# A nanobody against a PIN domain protein from Adlercreutzia equolifaciens

The surface covered by this nanobody lay mostly near the C-terminal end of its target, a PIN domain-containing protein from Adlercreutzia equolifaciens. It comprised two helical stretches, the loop between them and the end of a strand, and mixed hydrophobic side chains with charges and exposed backbone. All structures and binding outcomes here were computed, and none was tested by experiment.

Target sequence: MRVLVDTDVWLDVALGRDGHDASLAALYGCIDDGIVMTAAATTLRDAFTIASAADGCTIAYEMLERLMDLAEILPVDSIVCRSALQLRLSSYGDSIIAACARTESIDLVITRNTEPFLSLGIPASTPDEFIEKLGFTAIELGAL

Starting nanobody: EVQLVESGGGLVQAGGSLRLSCVASGITVSTDTMAWYRQPPGNERDWVATITPSKIYYADSVKGRFTVSRDNAKNTLYLQMNSLEPEDTATYYCWDNKNIIWGQGTLVTVSS

Numbering is sequential along each chain and follows no antibody scheme. Below, Met1 and residues numbered above 100 belong to the target, and all others to the binder.

In the starting model, CDR2 met the target helix bearing Glu115 and Ser119, while CDR1 Thr33 touched Leu118. Framework Trp47 packed against Ser119, Leu120 and Gly121, and Tyr37 hydrogen-bonded to the Gly121 backbone. CDR3 reached from the Pro123 loop to the Lys133 helix. Each mutant was built on, and compared with, the best design so far, the incumbent.

## Lys55Tyr

Lys55Tyr in CDR2 caused a large predicted loss. The lysine had formed a salt bridge with the target's Glu115, which a neutral tyrosine cannot replace. That may explain the result, although the mutant could not be placed reliably on the target.

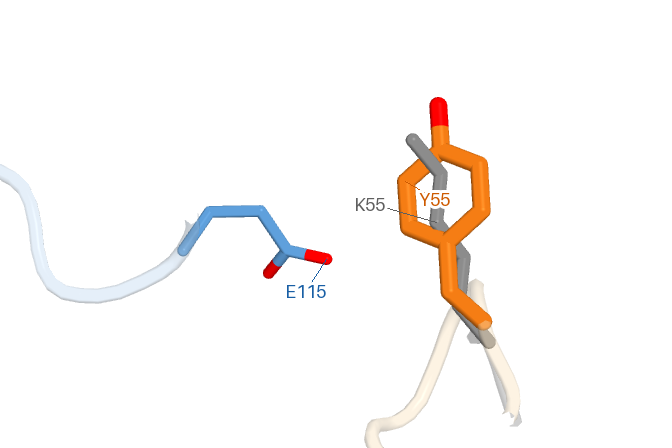
Lys55Tyr beside Glu115, with the old side chain gray, the new one orange and target residues blue. Here and below, any dashes link polar atoms that lie close in one sampled model; the description keeps to bonds found in a majority of the models.

## Thr50Lys + Tyr57His

With Thr50Lys + Tyr57His, predicted affinity was far lower, and the binding geometry became uncertain. In CDR2, Thr50 had grazed Leu118 and Gly121, while Tyr57 had hydrogen-bonded to Glu115 and packed against Ser119. Either a charge beside the leucine or the smaller ring could have been responsible.

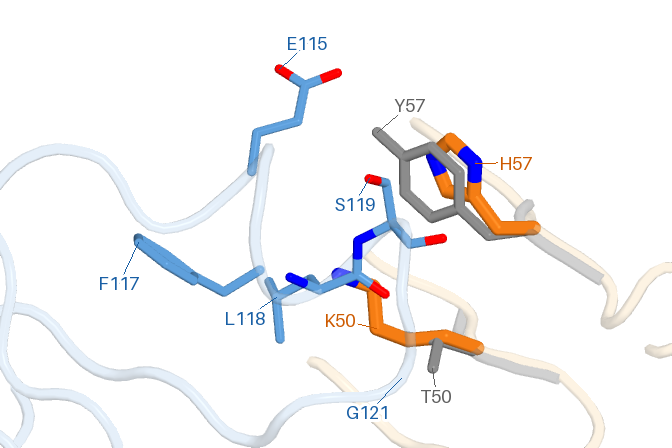
Thr50Lys + Tyr57His overlaid on the earlier pose, near Glu115, Leu118, Ser119 and Gly121.

## Asn99Phe

The CDR3 substitution Asn99Phe weakened the modelled interaction. Both side chains only brushed the target's Lys133, so the contacts left the loss unexplained.

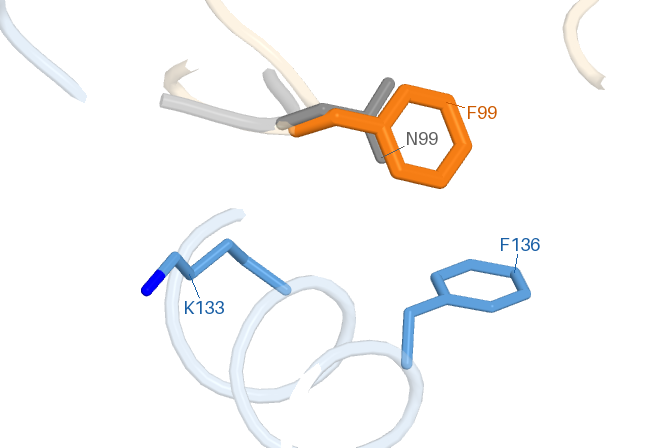
Asn99Phe with target Lys133 and Phe136.

## Trp95Leu + Lys98His + Ile100Tyr

Trp95Leu + Lys98His + Ile100Tyr improved predicted binding, and this CDR3 mutant became the incumbent. Leu95 kept the contact with Pro123. His98 packed on Glu129, giving up the lysine's salt bridge to Glu132. Ile100 had touched Met1, Leu108, Phe130 and Lys133; the tyrosine traded Leu108 and Phe130 for Pro123 and a hydrogen bond to Asp107. Thr50 also settled against Leu118. No single substitution could be credited.

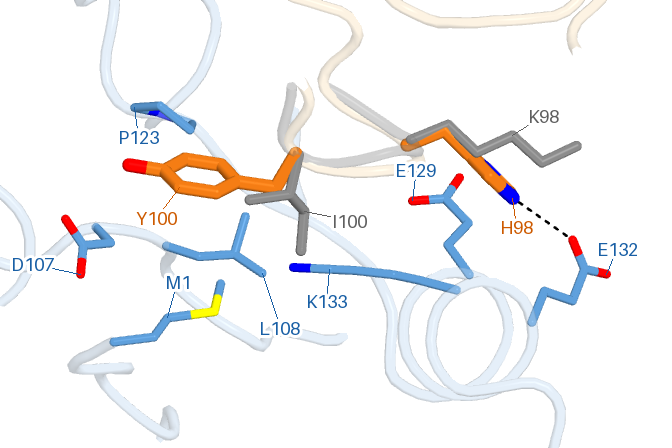
Ile100Tyr and Lys98His among Met1, Asp107, Pro123, Glu129, Glu132 and Lys133.

## Met34Leu + Ser54Glu + His98Lys

Met34Leu + Ser54Glu + His98Lys left predicted binding essentially unchanged and was not retained. Positions 34 in CDR1 and 54 in CDR2 made no lasting target contact before or after. Lys98 recovered the Glu132 salt bridge, perhaps offset by the loss of CDR2 packing on Glu115 and Leu118.

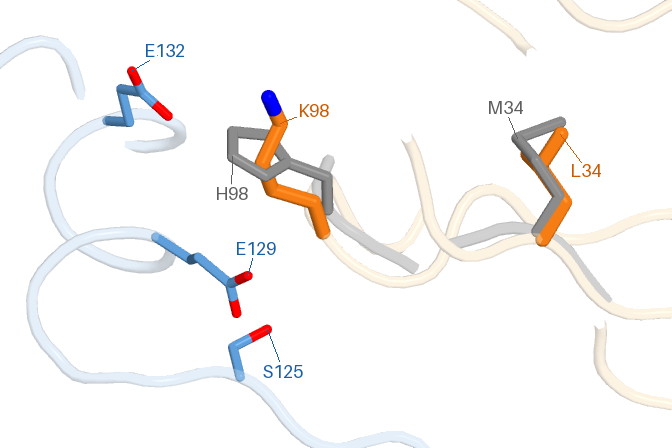
His98Lys and Met34Leu, with target Ser125, Glu129 and Glu132.

## Asn99Gly + Tyr100His

Asn99Gly + Tyr100His was expected to reduce affinity. Gly99 made no steady contact, and His100 kept only the packing on Asp107, losing the hydrogen bond along with Met1, Pro123 and Lys133. Thr33 and Thr50 also left Leu118. New contacts, including a His98 hydrogen bond to Ser125, apparently did not compensate.

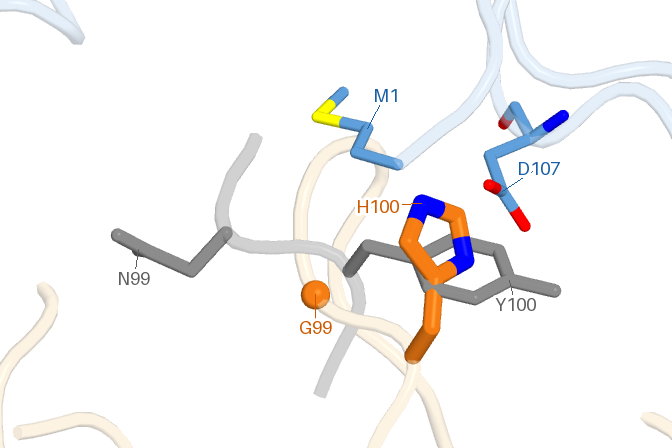
Tyr100His and Asn99Gly near Met1 and Asp107, with the old binder overlaid on the new pose.

## Thr33Asp

Thr33Asp in CDR1 lowered predicted affinity. The aspartate still packed on Leu118 but brought a negative charge close to the target's Glu129, making repulsion a plausible cause. Asn97 gained contact with Leu118, while Tyr57 lost it and Lys55 stopped packing on Glu115.

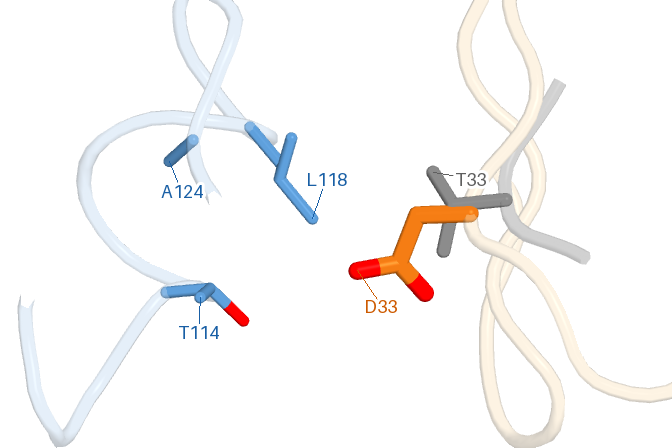
Thr33Asp with target Thr114, Leu118 and Ala124.

## Tyr57Phe + Tyr100Ile

Tyr57Phe + Tyr100Ile strengthened the modelled interaction and was carried forward. Phe57 added Glu115 to the tyrosine's contacts with Leu118 and Ser119. The restored Ile100 gave up Met1, Lys133 and the Asp107 hydrogen bond, but packed on Asp107, Leu108 and Pro123. His98 gained a hydrogen bond to Ser125. Closer nonpolar packing may have outweighed the lost hydroxyl groups, though neither substitution was tested alone.

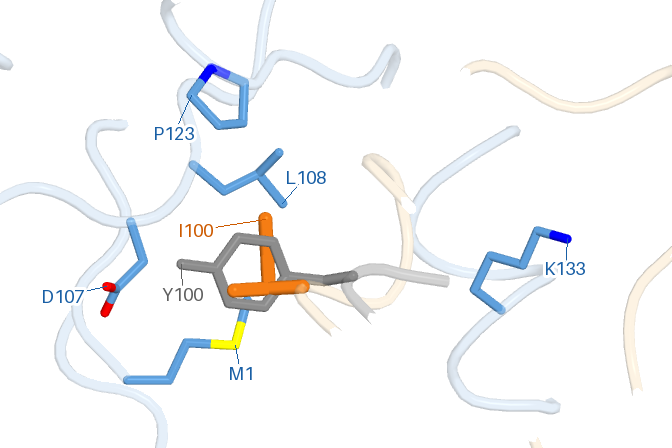
Tyr100Ile among Met1, Asp107, Leu108, Pro123 and Lys133.

## Leu95Lys + Asn97Gln + Ile100Asn

Leu95Lys + Asn97Gln + Ile100Asn sharply reduced predicted binding, leaving no dependable model of the complex. All three CDR3 residues had bordered Pro123, Leu95 only lightly, and Asn97 had hydrogen-bonded to the Ala124 backbone. Polar groups beside the proline, or a hydrogen-bonding amide on a longer side chain, may have spoiled the fit.

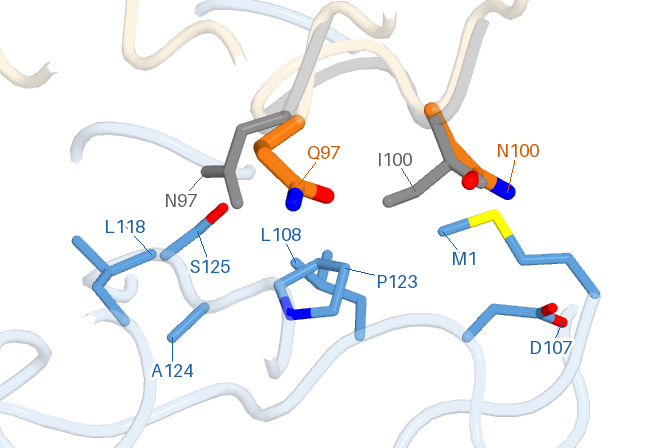
Asn97Gln and Ile100Asn overlaid on the earlier pose, near Asp107, Leu108, Pro123 and Ala124.

## Asn97Arg + His98Arg

For Asn97Arg + His98Arg, the predicted loss was large and the pose unresolved. Asn97 had bonded to Ala124, and His98 to Ser125 while lying against Glu129 and Lys133. Long arginines probably could not reproduce these close contacts, despite the acidic residues nearby.

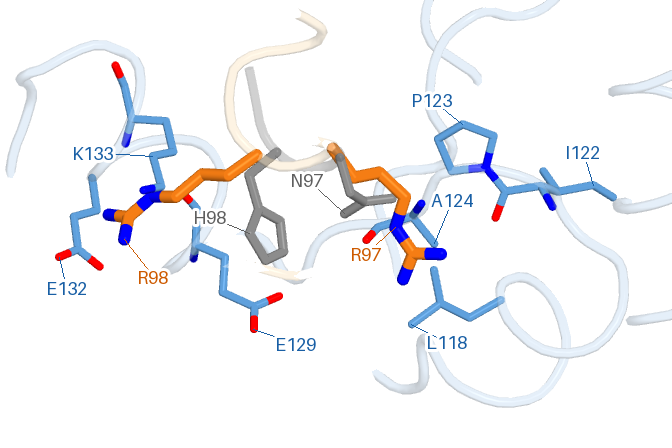
Asn97Arg + His98Arg overlaid on the earlier pose, near Pro123, Ala124, Glu129 and Lys133.

## Asp32Leu + Ser54Ala + Ile100Gly

Asp32Leu + Ser54Ala + Ile100Gly made the modelled interaction much weaker, with no trustworthy placement. The mutant lacked both the CDR1 carboxylate that had paired with Lys133 and the side chain that had covered Asp107, Leu108 and Pro123. Ser54, without steady contacts, seemed the least likely cause.

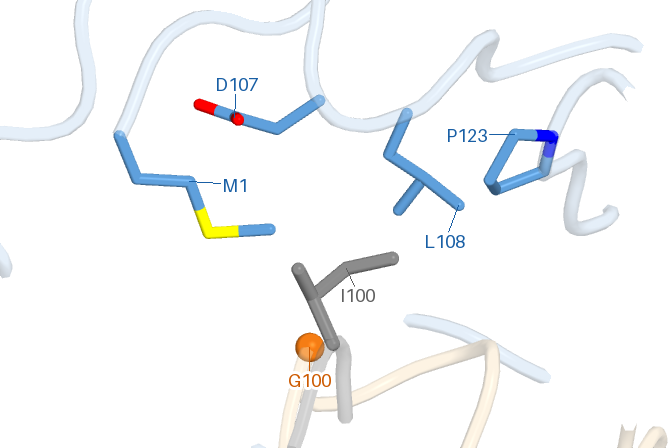
Ile100Gly with target Met1, Asp107, Leu108 and Pro123.

## Phe57Leu + His98Tyr

Predicted affinity fell steeply with Phe57Leu + His98Tyr. Leu57 held Leu118 but no longer reached Glu115 or Ser119. Tyr98 kept the Ser125 hydrogen bond and exchanged Glu129 for Leu108, while Ile100 lost Leu108 and Asp107, suggesting that the larger ring displaced its neighbor. A new Thr31 hydrogen bond to Lys133 was evidently not enough.

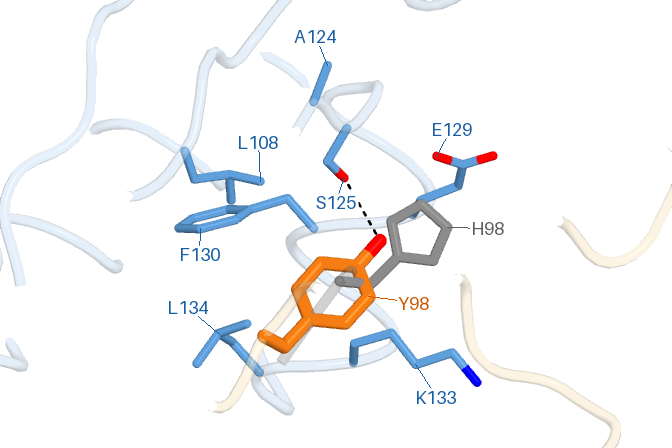
His98Tyr among Leu108, Ser125, Glu129 and Lys133.

## His98Lys

His98Lys on its own produced a large predicted loss. The lysine bridged to Glu132 but abandoned Ser125, Glu129 and Lys133. Asp32 and Asn99 also lost Lys133, and Ile100 lost Asp107. The same substitution had been tolerated in an earlier combination, so histidine's value probably depended on context, including the Ser125 bond it had since acquired.

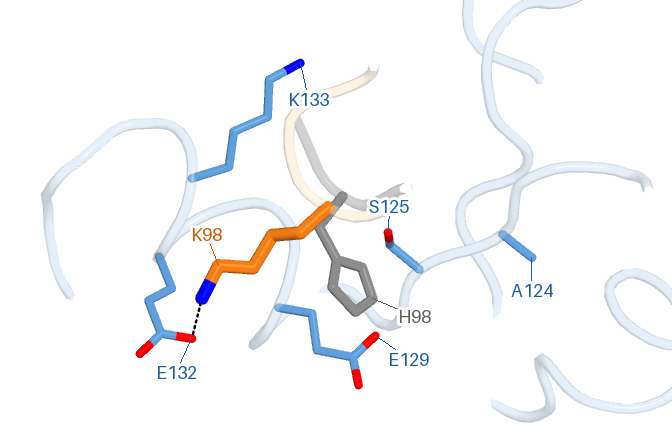
His98Lys near Ser125, Glu129, Glu132 and Lys133.

## Lys55His + Phe57Met + Asn99Gln

Lys55His + Phe57Met + Asn99Gln was expected to reduce affinity greatly, and its orientation on the target was uncertain. Mostly neutral histidine is a poor substitute in the Glu115 salt bridge, and methionine lacks the flat face that had covered the helix. Asn99 had packed on Lys133. The three effects could not be separated.

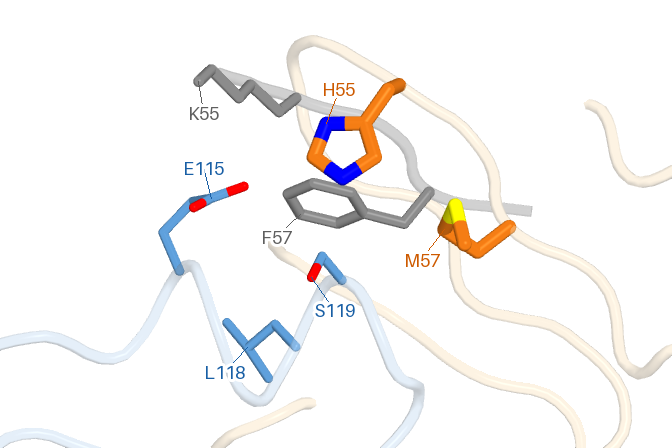
Phe57Met and Lys55His with target Glu115, Leu118 and Ser119.

## Asn99Trp + Ile100Tyr

Asn99Trp + Ile100Tyr made little difference to predicted affinity, so the incumbent stayed. Trp99 added Glu132 to the Lys133 contact, and Tyr100 again hydrogen-bonded to Asp107 while leaving Leu108. His98 switched its hydrogen bond from Ser125 to Glu132, and Asp32 lost its salt bridge. Gains and losses appeared to cancel.

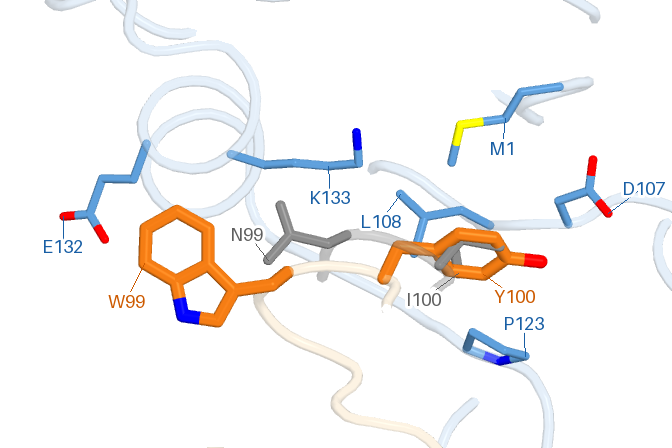
Ile100Tyr and Asn99Trp near Asp107, Leu108, Pro123, Glu132 and Lys133.

## Asn99Arg

Asn99Arg gave a predicted gain and became the incumbent. Arginine kept the packing on Lys133 and added a hydrogen bond to its backbone, at the end of the helix, where carbonyls are often free to accept one. This bond seemingly outweighed both the proximity of two positive charges and the loss of the Asp32 salt bridge.

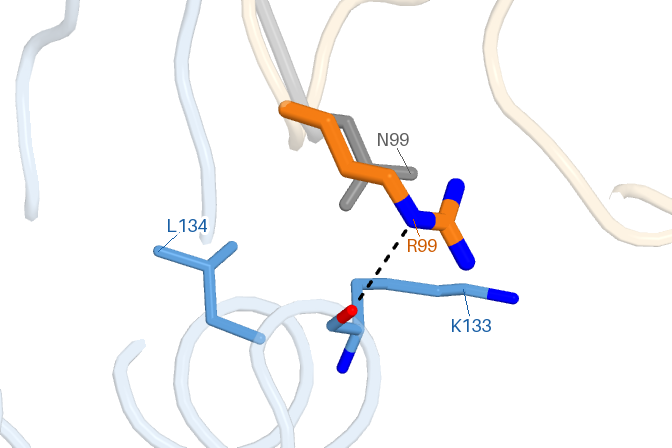
Asn99Arg beside target Lys133 and Leu134.

## Asp32Asn + Thr50Ser + Arg99His

With Asp32Asn + Thr50Ser + Arg99His, the modelled interaction became far weaker. Asn32 packed on Lys133, which the aspartate had by then only grazed, and position 50 remained marginal at Leu118. His99 lost the backbone hydrogen bond, His98 left Glu129, and Ile100 slipped off Met1 and Leu108. Removing the arginine was a likely contributor.

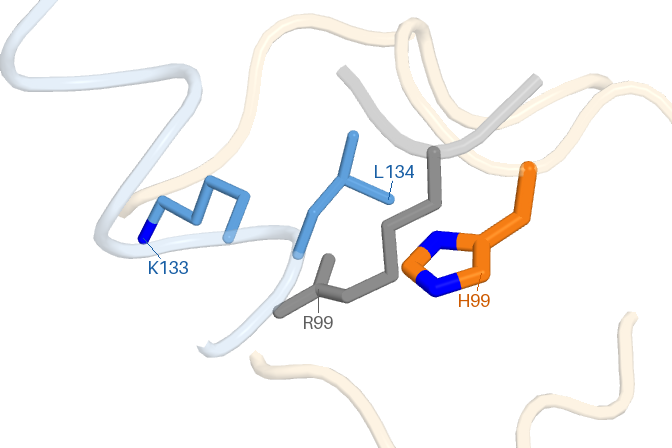
Arg99His beside target Lys133 and Leu134.

## Leu95Thr + Ile100Phe

Leu95Thr + Ile100Phe strongly reduced predicted binding. Thr95 lost the light touch on Pro123, and Phe100 retained only Met1, leaving Asp107, Leu108 and Pro123. Tyr37 lost its Gly121 hydrogen bond and Trp47 its Ser119 contact, suggesting a wider shift. Salt bridges from Asp32 to Lys133 and Arg99 to Asp107 did not offset this.

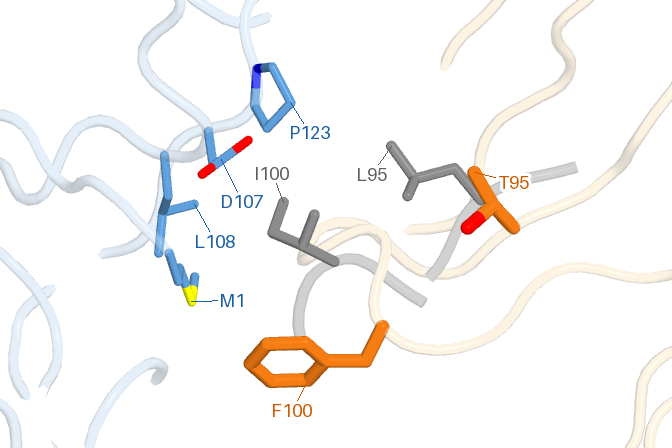
Ile100Phe and Leu95Thr near Met1, Asp107, Leu108 and Pro123.

## What the target wants from a binder

The best design was the Asn99Arg mutant, which differed from the start by Tyr57Phe + Trp95Leu + Lys98His + Asn99Arg. Its interface was modelled with confidence, and its predicted affinity was far higher than that of the starting nanobody.

Final nanobody: EVQLVESGGGLVQAGGSLRLSCVASGITVSTDTMAWYRQPPGNERDWVATITPSKIFYADSVKGRFTVSRDNAKNTLYLQMNSLEPEDTATYYCLDNHRIIWGQGTLVTVSS

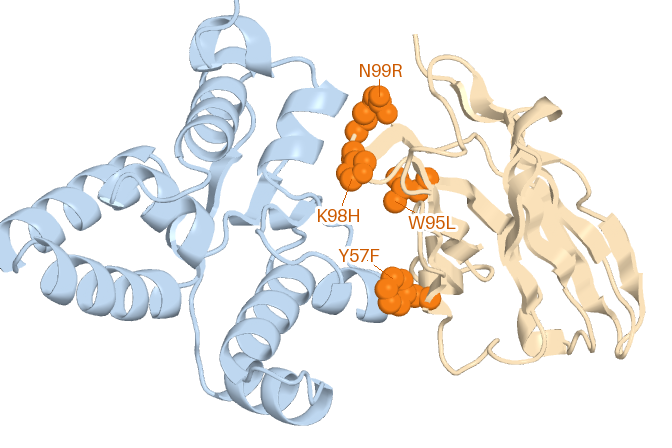
The final complex, with the target pale blue, the binder pale orange and side chains that differ from the start shown as orange spheres.

At the target's Glu115 helix, the predictions favored a positive charge at binder position 55, a phenyl ring at 57 and a neutral threonine at 33. Framework Tyr37 and Trp47, never varied, held the region around Gly121.

In CDR3, they favored a short amide at 97 for the Ala124 backbone, histidine at 98 for Ser125, and arginine at 99 for the Lys133 backbone. Position 100 did best with isoleucine against Leu108 and Pro123, although tyrosine was workable. The preferences at 57, 97 and 100 rested on combined substitutions and were less certain.

The predictions argued against removing the charge at 55, placing an acid at 33, putting long basic residues at 97 or 98, and using glycine, asparagine, histidine or phenylalanine at 100. New salt bridges were no guarantee of a predicted gain when they came at the cost of close packing and hydrogen bonds.